# Antibody side chains against a DUF6894 protein

The target was a DUF6894 domain-containing protein from Nitrobacteraceae.

Target sequence: MPKYHFEIVDGFRLEDPIGQDCSSDAQARDVAERMARQIAEDIQREDSARKVVVLDDHGGEVYKAQIDLAPEDDTPM

Starting antibody Fv, numbered sequentially along each chain: VH: EVQLQQSGAELVKPGASVKLSCTSSGFKSTLVSIQWVKQRPEEGLEWIGRIDLFFDDIKYDPKFQGKATITVDTSSNTAYLQLNSLTSEDTALYYCTRTPLIPGLLKDYWGQGTLVTVSA VL: DIQMTQSPASLSASVGETVTITCRASGNIRNFLSWFQQKQGKSPQLLVYSASNLEDGVPSRFSGSGSGTQYSLKINSLQPEDFGTYYCQHYYSDTWTFGGGTKLEIK

The two are predicted to dock like this:
Amino acid sequence: MPKYHFEIVDGFRLEDPIGQDCSSDAQARDVAERMARQIAEDIQREDSARKVVVLDDHGGEVYKAQIDLAPEDDTPM
Amino acid sequence: EVQLQQSGAELVKPGASVKLSCTSSGFKSTLVSIQWVKQRPEEGLEWIGRIDLFFDDIKYDPKFQGKATITVDTSSNTAYLQLNSLTSEDTALYYCTRTPLIPGLLKDYWGQGTLVTVSA
Amino acid sequence: DIQMTQSPASLSASVGETVTITCRASGNIRNFLSWFQQKQGKSPQLLVYSASNLEDGVPSRFSGSGSGTQYSLKINSLQPEDFGTYYCQHYYSDTWTFGGGTKLEIK
Repeated sequence: MPKYHFEIVDGFRLEDPIGQDCSSDAQARDVAERMARQIAEDIQREDSARKVVVLDDHGGEVYKAQIDLAPEDDTPM
Repeated sequence: EVQLQQSGAELVKPGASVKLSCTSSGFKSTLVSIQWVKQRPEEGLEWIGRIDLFFDDIKYDPKFQGKATITVDTSSNTAYLQLNSLTSEDTALYYCTRTPLIPGLLKDYWGQGTLVTVSA
Repeated sequence: DIQMTQSPASLSASVGETVTITCRASGNIRNFLSWFQQKQGKSPQLLVYSASNLEDGVPSRFSGSGSGTQYSLKINSLQPEDFGTYYCQHYYSDTWTFGGGTKLEIK
């Protein structure tokens, strides 16, 4: 399976050292969207400055997911 | 604040099995791994393995393959370490730790450790 | 597997001194390395991640550096609360191996 890396990027990058096998670019995009949503829920706000960037195993960028809150997330921390 | 509460000390006989628990309270996230770490008396830290809560992936150090089994119950926020076929070499303090999937994304937390003593 | 060799195994120093602890990896780990402090009778705590980034709340007298196979933790102006045992851990491969530890004793 192709390997993808999911990194947090703004002016500074938090690197994903291991990566994850996904069956396709489409699956990797779905993973990135899920991760971005979870980040927004974890910090309890949107973050338009940072994105979850999907890299293939050759360093090529395949997707960027915005860090957006789901509407009316009232789940307690 | 996040706290990792580990189960109490165990005194067990050689050949038995034991199942240790590590329960997370406070801030919850699936963007973490739970690692298990062994420390024998007067010795250093020895990595057992981890379970990735976001990708549902489990990895073990080869030395613990077959000895250790890591599981998680997400409904109770509890990770488990089962140790099989216990010997005196398994007498140690066992830590759990909650580590972000991406370093720097979240804080790192450690449990208080569980002492397992294997004695005839 | 990547093996971590940590040195020195033990070290004595006085309050106010600067000390350096070293980890060598058997292969390139691309700065995917953490440093931990374990005080006697306590759980380890993260000090540095990604070789050089301080965890929130860690005093600035701690600093990490290095690249490739050679990494160091430096403690400037040593304080009484800094004694304990220090460990490195890489997370570059599937197994997240620890170094053997450095016991820091304060005279």

All structures and binding effects here were predicted from computer-generated interfaces, not measured.

## The heavy chain and the target helix

The first step combined heavy-chain L31E and L105R. Leu31 had rested against the target's Gln38 and Ile39, and Leu105 against Ile39. The predicted effect was weaker binding. The variant could not be placed reliably, but burying charges beside a hydrophobic isoleucine may have been costly.

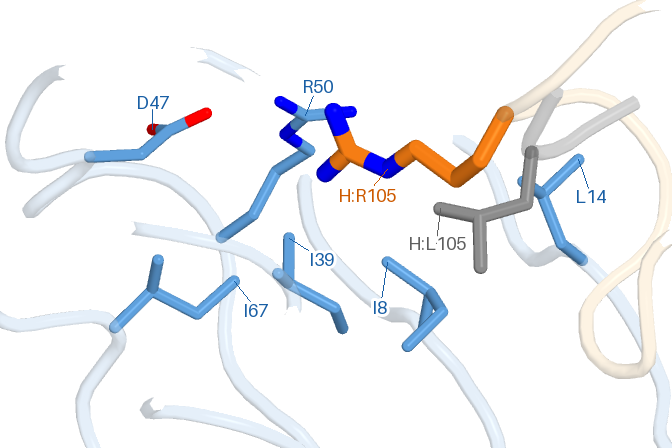
Heavy-chain L105R overlaid on the earlier pose near target Ile8, Leu14, Ile39 and Arg50, with the old side chain gray, the new one orange and target residues blue. Throughout, dashed lines are the polar contacts of just the one model drawn; only those that persist from model to model count as bonds in the text.

Next came heavy-chain F54M and light-chain Y92I. Phe54 had lain against target Arg34 and Met35, while Tyr92 grazed Pro17. In this variant, predicted binding was about as strong as in the running best. Met54 kept both partners, Ile92 brushed Pro17 and Ile18, and heavy-chain Leu31 reached Met35. A flexible hydrophobic chain apparently could replace the ring at 54.

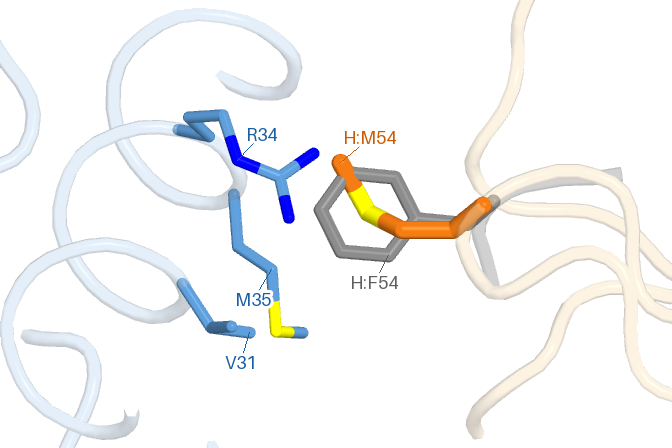
Heavy-chain F54M beside target Val31, Arg34 and Met35.

The third step paired heavy-chain I102V with L105R. Ile102 had contacted target Ile8 and Leu14, and Leu105 had covered Ile39. The pair was a predicted setback for binding, and no dependable pose emerged. Arg105 had now appeared in two variants computed to be weaker, making it a suspect, though shortening residue 102 could also have cost hydrophobic contact.

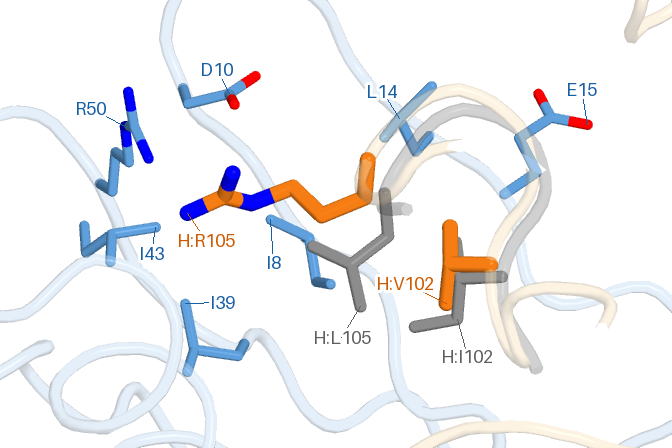
Heavy-chain I102V and L105R near target Ile8, Leu14 and Ile39.

Heavy-chain F27Y and S29A both changed neighbors of target Asp42, which Phe27 had leaned on and Ser29 had hydrogen-bonded. Computationally, this binder compared unfavorably with the running best. Its placement was uncertain. Alanine lacks serine's hydroxyl, so losing that bond was a plausible cause, but the tyrosine may have contributed.

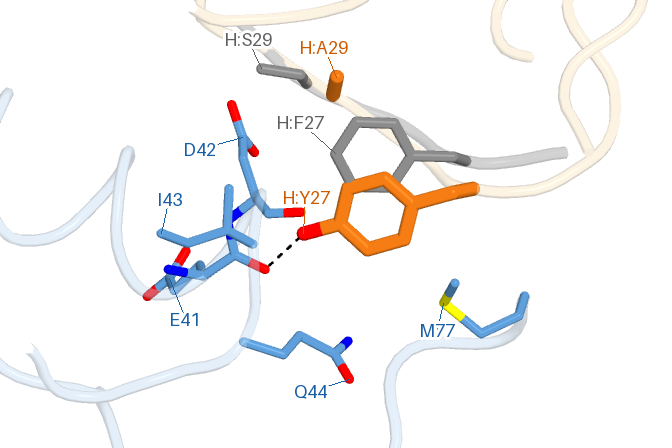
Heavy-chain F27Y and S29A near target Glu41, Asp42 and Ile43.

The following step introduced heavy-chain L105I and light-chain Y92R. Leu105 had sat on target Ile39, and Tyr92 had only skimmed Pro17. Predicted binding came out neither stronger nor weaker. Ile105 lightly touched Ile39, Ile43 and Arg50, while Arg92 hydrogen-bonded to the Pro17 backbone. Either both changes were mild, or the new bond offset looser packing.

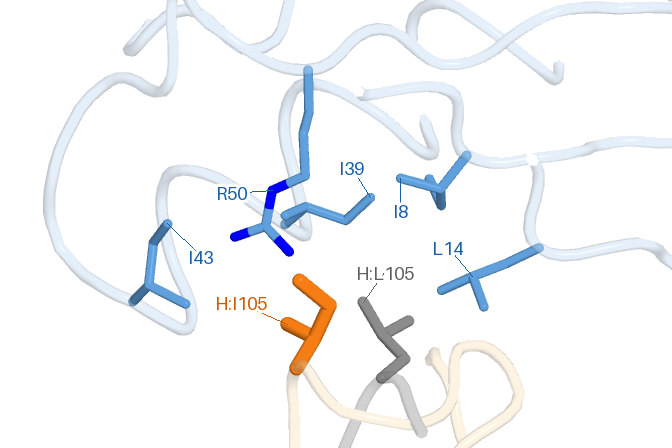
Heavy-chain L105I among target Ile39, Ile43 and Arg50.

Heavy-chain F27L and L31P replaced the ring against target Asp42 and the leucine against Gln38 and Ile39. The variant's modelled hold on the target was weaker than that of the running best, which was still the starting design. No trustworthy pose was available. Proline restricts the backbone and may have distorted CDR-H1, though the smaller residue 27 could share the blame.

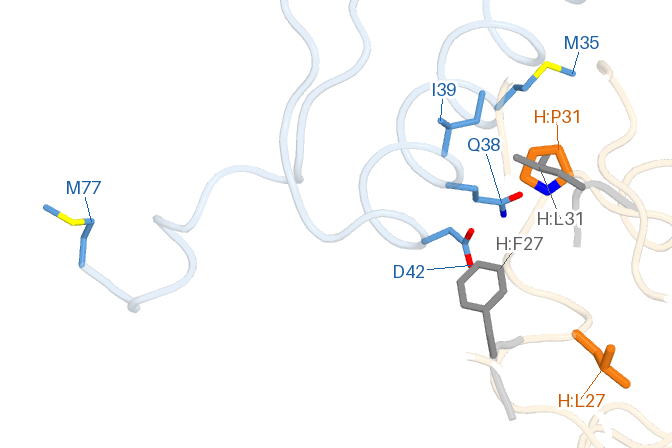
Heavy-chain L31P and F27L near target Gln38, Ile39 and Asp42.

## CDR-H3 and the target strand

The seventh step brought heavy-chain I102Y and light-chain Y91R. Ile102 had nestled against target Ile8 and Leu14, and Tyr91 against Pro17. Together the substitutions were a predicted improvement, and the variant became the running best.

Tyr102 kept the old contacts, reached Met35 and hydrogen-bonded to the backbone of Phe6 in the target strand. Arg91 had no lasting contact. Tyrosine seemed the likelier contributor, since its ring can cover a hydrophobic patch while its hydroxyl meets a polar backbone, but the substitutions were not tested separately.

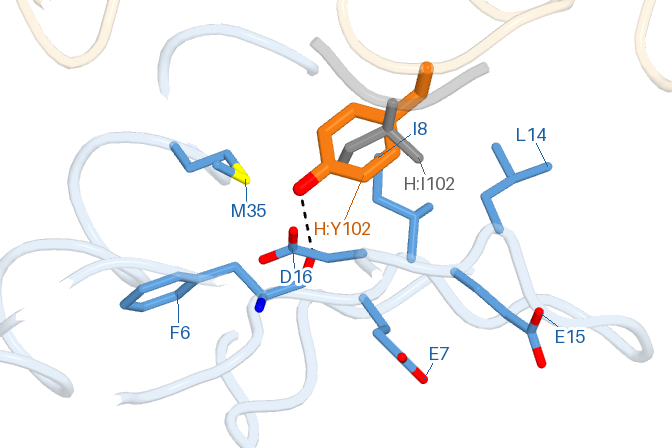
Heavy-chain I102Y among target Phe6, Ile8, Leu14 and Met35.

Heavy-chain S29N and Y102L then altered the serine bonded to target Asp42 and the tyrosine spanning Phe6, Ile8, Leu14 and Met35. In the models, this binder fared worse than the running best and had no reliable pose. Leucine cannot supply tyrosine's side-chain hydrogen bond, and asparagine may have fitted poorly where the shorter serine had sat.

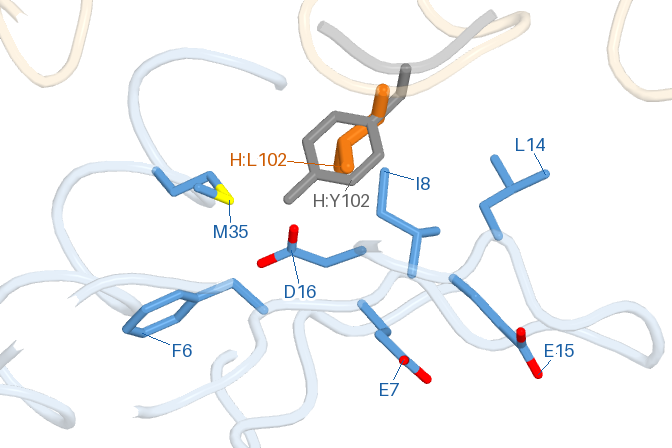
Heavy-chain Y102L near target Phe6, Ile8, Leu14 and Met35.

## The rim of the interface

Heavy-chain L106F came with light-chain F32Y. Leu106 had just reached target Asp42, while Phe32 lay against Glu15 and Pro17. The expected effect was essentially unchanged binding. Phe106 remained marginal, and Tyr32 kept Pro17 but lost Glu15. Aromatic rings pack well on proline, so that may have been the contact worth preserving.

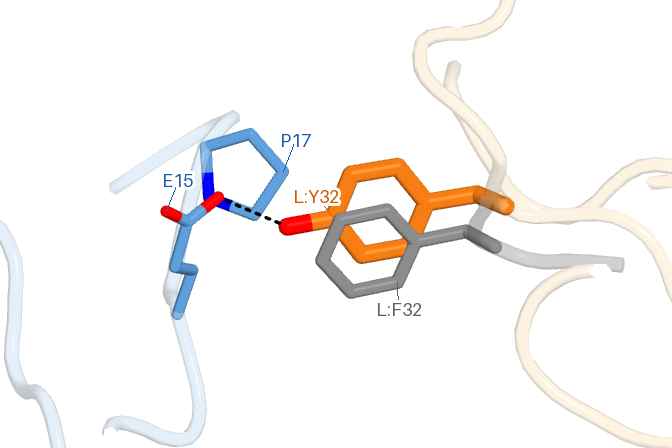
Light-chain F32Y beside target Glu15 and Pro17.

The next step combined heavy-chain T30S and light-chain D94N. Thr30 had hydrogen-bonded to target Gln38, and Asp94 had grazed Ile18. The variant was predicted to bind about as strongly as the running best. Ser30 preserved the bond and Asn94 the faint contact, suggesting that threonine's hydroxyl mattered more than its methyl group.

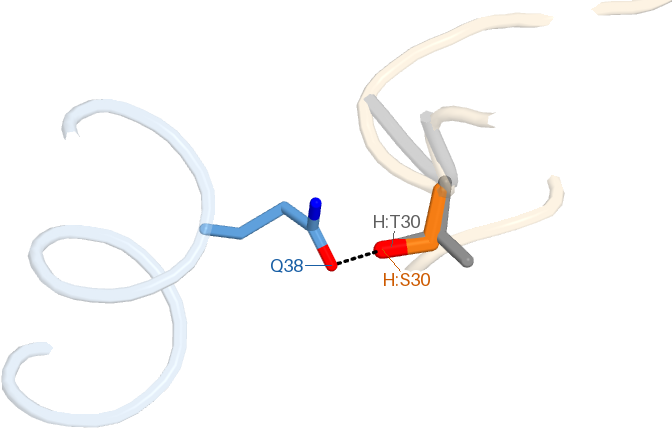
Heavy-chain T30S beside target Gln38.

Heavy-chain K59H and L106H changed a lysine with no consistent target contact and a leucine at the fringe of Asp42. They were an improvement for computed binding and were carried forward.

Neither histidine touched the target steadily. Elsewhere in the heavy chain, Phe54 gained a backbone hydrogen bond to target Arg34, and Leu105 settled against Ile8. The loops may have shifted, but the histidines' own contacts did not explain the gain.

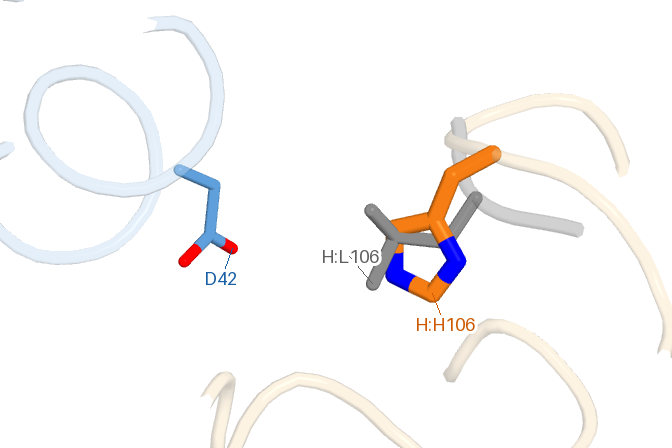
Heavy-chain L106H near target Asp42.

## The light chain and the Pro17 loop

The twelfth step paired heavy-chain D56G with light-chain S93M. Asp56 had made no persistent contact, and Ser93 had only brushed target Ile18. Computationally, this binder compared favorably with the running best and replaced it.

Met93 lay across Pro17 and Ile18, while Gly56 stayed out of steady contact. The heavy-chain Phe54 bond to Arg34 disappeared, as did light-chain Phe32's contact with Glu15. Methionine's long nonpolar side chain plausibly covered loop surface beyond serine's reach, although glycine may have helped indirectly.

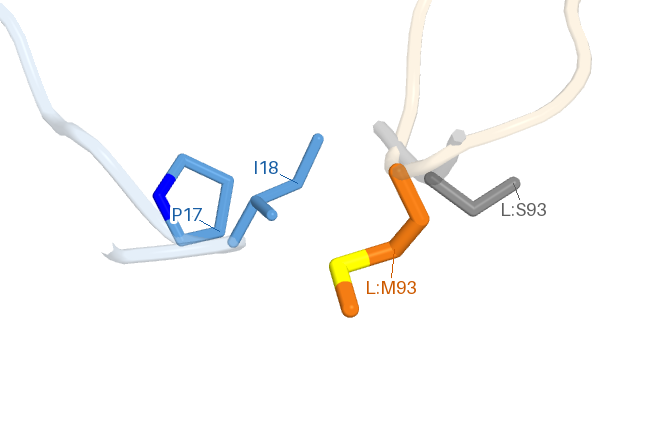
Light-chain S93M beside target Pro17 and Ile18.

Heavy-chain T30D and light-chain M93S then changed the threonine bonded to target Gln38 and the methionine covering Pro17 and Ile18. The computed effect was weaker binding. Asp30 merely grazed Gln38, and Ser93 fell back to brushing Ile18. This fitted a role for both the hydroxyl at 30 and the packing at 93, without separating them.

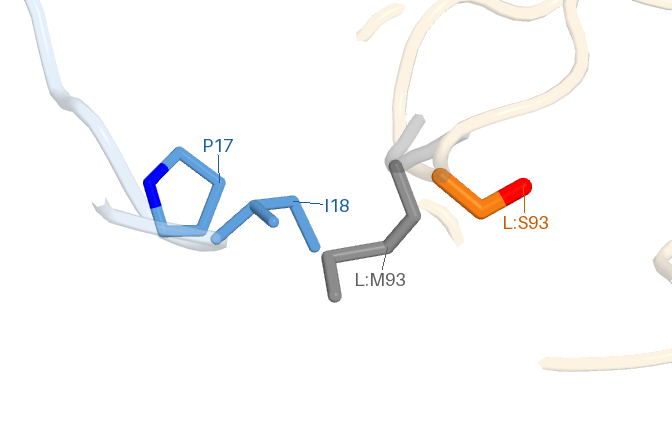
Light-chain M93S beside target Pro17 and Ile18.

Light-chain R30K and F32S replaced an arginine that formed a salt bridge with target Glu15 and the ring resting on Pro17. Modelled binding was weaker in this variant than in the running best. Neither new residue held a contact. Lysine kept the charge but perhaps lacked arginine's reach and geometry, while serine was probably too small to cover the proline.

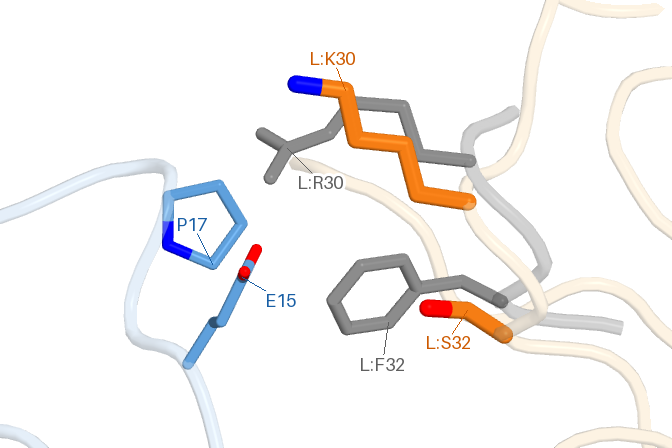
Light-chain R30K and F32S near target Glu15 and Pro17.

Heavy-chain F27L was also tried with light-chain F32I. Phe27 by then only skimmed target Asp42, while Phe32 still sat on Pro17. The pair was a predicted setback, and both replacements lost steady contact. With tyrosine tolerated at 32 but serine and isoleucine appearing in variants predicted to be weaker, Pro17 seemed to prefer a flat ring. However, F27L had also been part of an earlier computed setback.

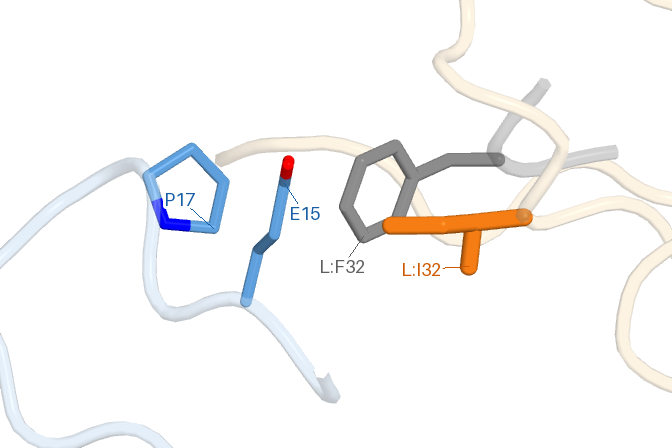
Light-chain F32I near target Glu15 and Pro17.

## The whole interface

The best design came from the twelfth step, carrying heavy-chain D56G, K59H, I102Y and L106H with light-chain Y91R and S93M. Its predicted binding was far better than the start's, with moderate confidence in the modelled interface.

Final sequence: VH: EVQLQQSGAELVKPGASVKLSCTSSGFKSTLVSIQWVKQRPEEGLEWIGRIDLFFGDIHYDPKFQGKATITVDTSSNTAYLQLNSLTSEDTALYYCTRTPLYPGLHKDYWGQGTLVTVSA VL: DIQMTQSPASLSASVGETVTITCRASGNIRNFLSWFQQKQGKSPQLLVYSASNLEDGVPSRFSGSGSGTQYSLKINSLQPEDFGTYYCQHRYMDTWTFGGGTKLEIK

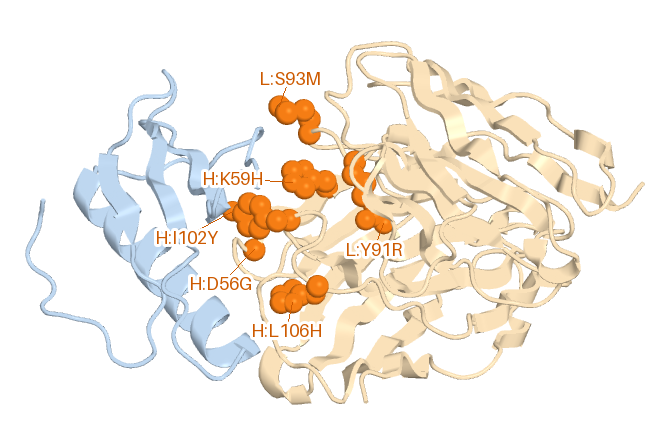
The final complex, with the target pale blue, the binder pale orange and side chains that differ from the start shown as orange spheres.

## What this target wants

The predictions favored hydrophobic cover over the target's helix and strand. Heavy-chain Leu31, Phe54 and Phe55 surrounded Met35, with methionine tolerated at 54. Heavy-chain 102 favored tyrosine, combining packing on Ile8, Leu14 and Met35 with a hydrogen bond to the Phe6 backbone. Leucine or isoleucine suited nearby 105.

At the polar edges, the models favored heavy-chain serine at 29 for target Asp42 and threonine or serine at 30 for Gln38. In the final model, heavy-chain Asp57 also hydrogen-bonded to Gln20, and His106 rested on Asp42. For the target loop, the predictions favored light-chain arginine at 30 for Glu15, an aromatic at 32 for Pro17, and methionine at 93 across Pro17 and Ile18.

The predictions argued against charge at heavy-chain 31 or 105, proline at 31, and giving up the hydroxyls at 29 and 30 or the rings at heavy-chain 27 and light-chain 32. Because every substitution came with a partner, each of these preferences remains an inference.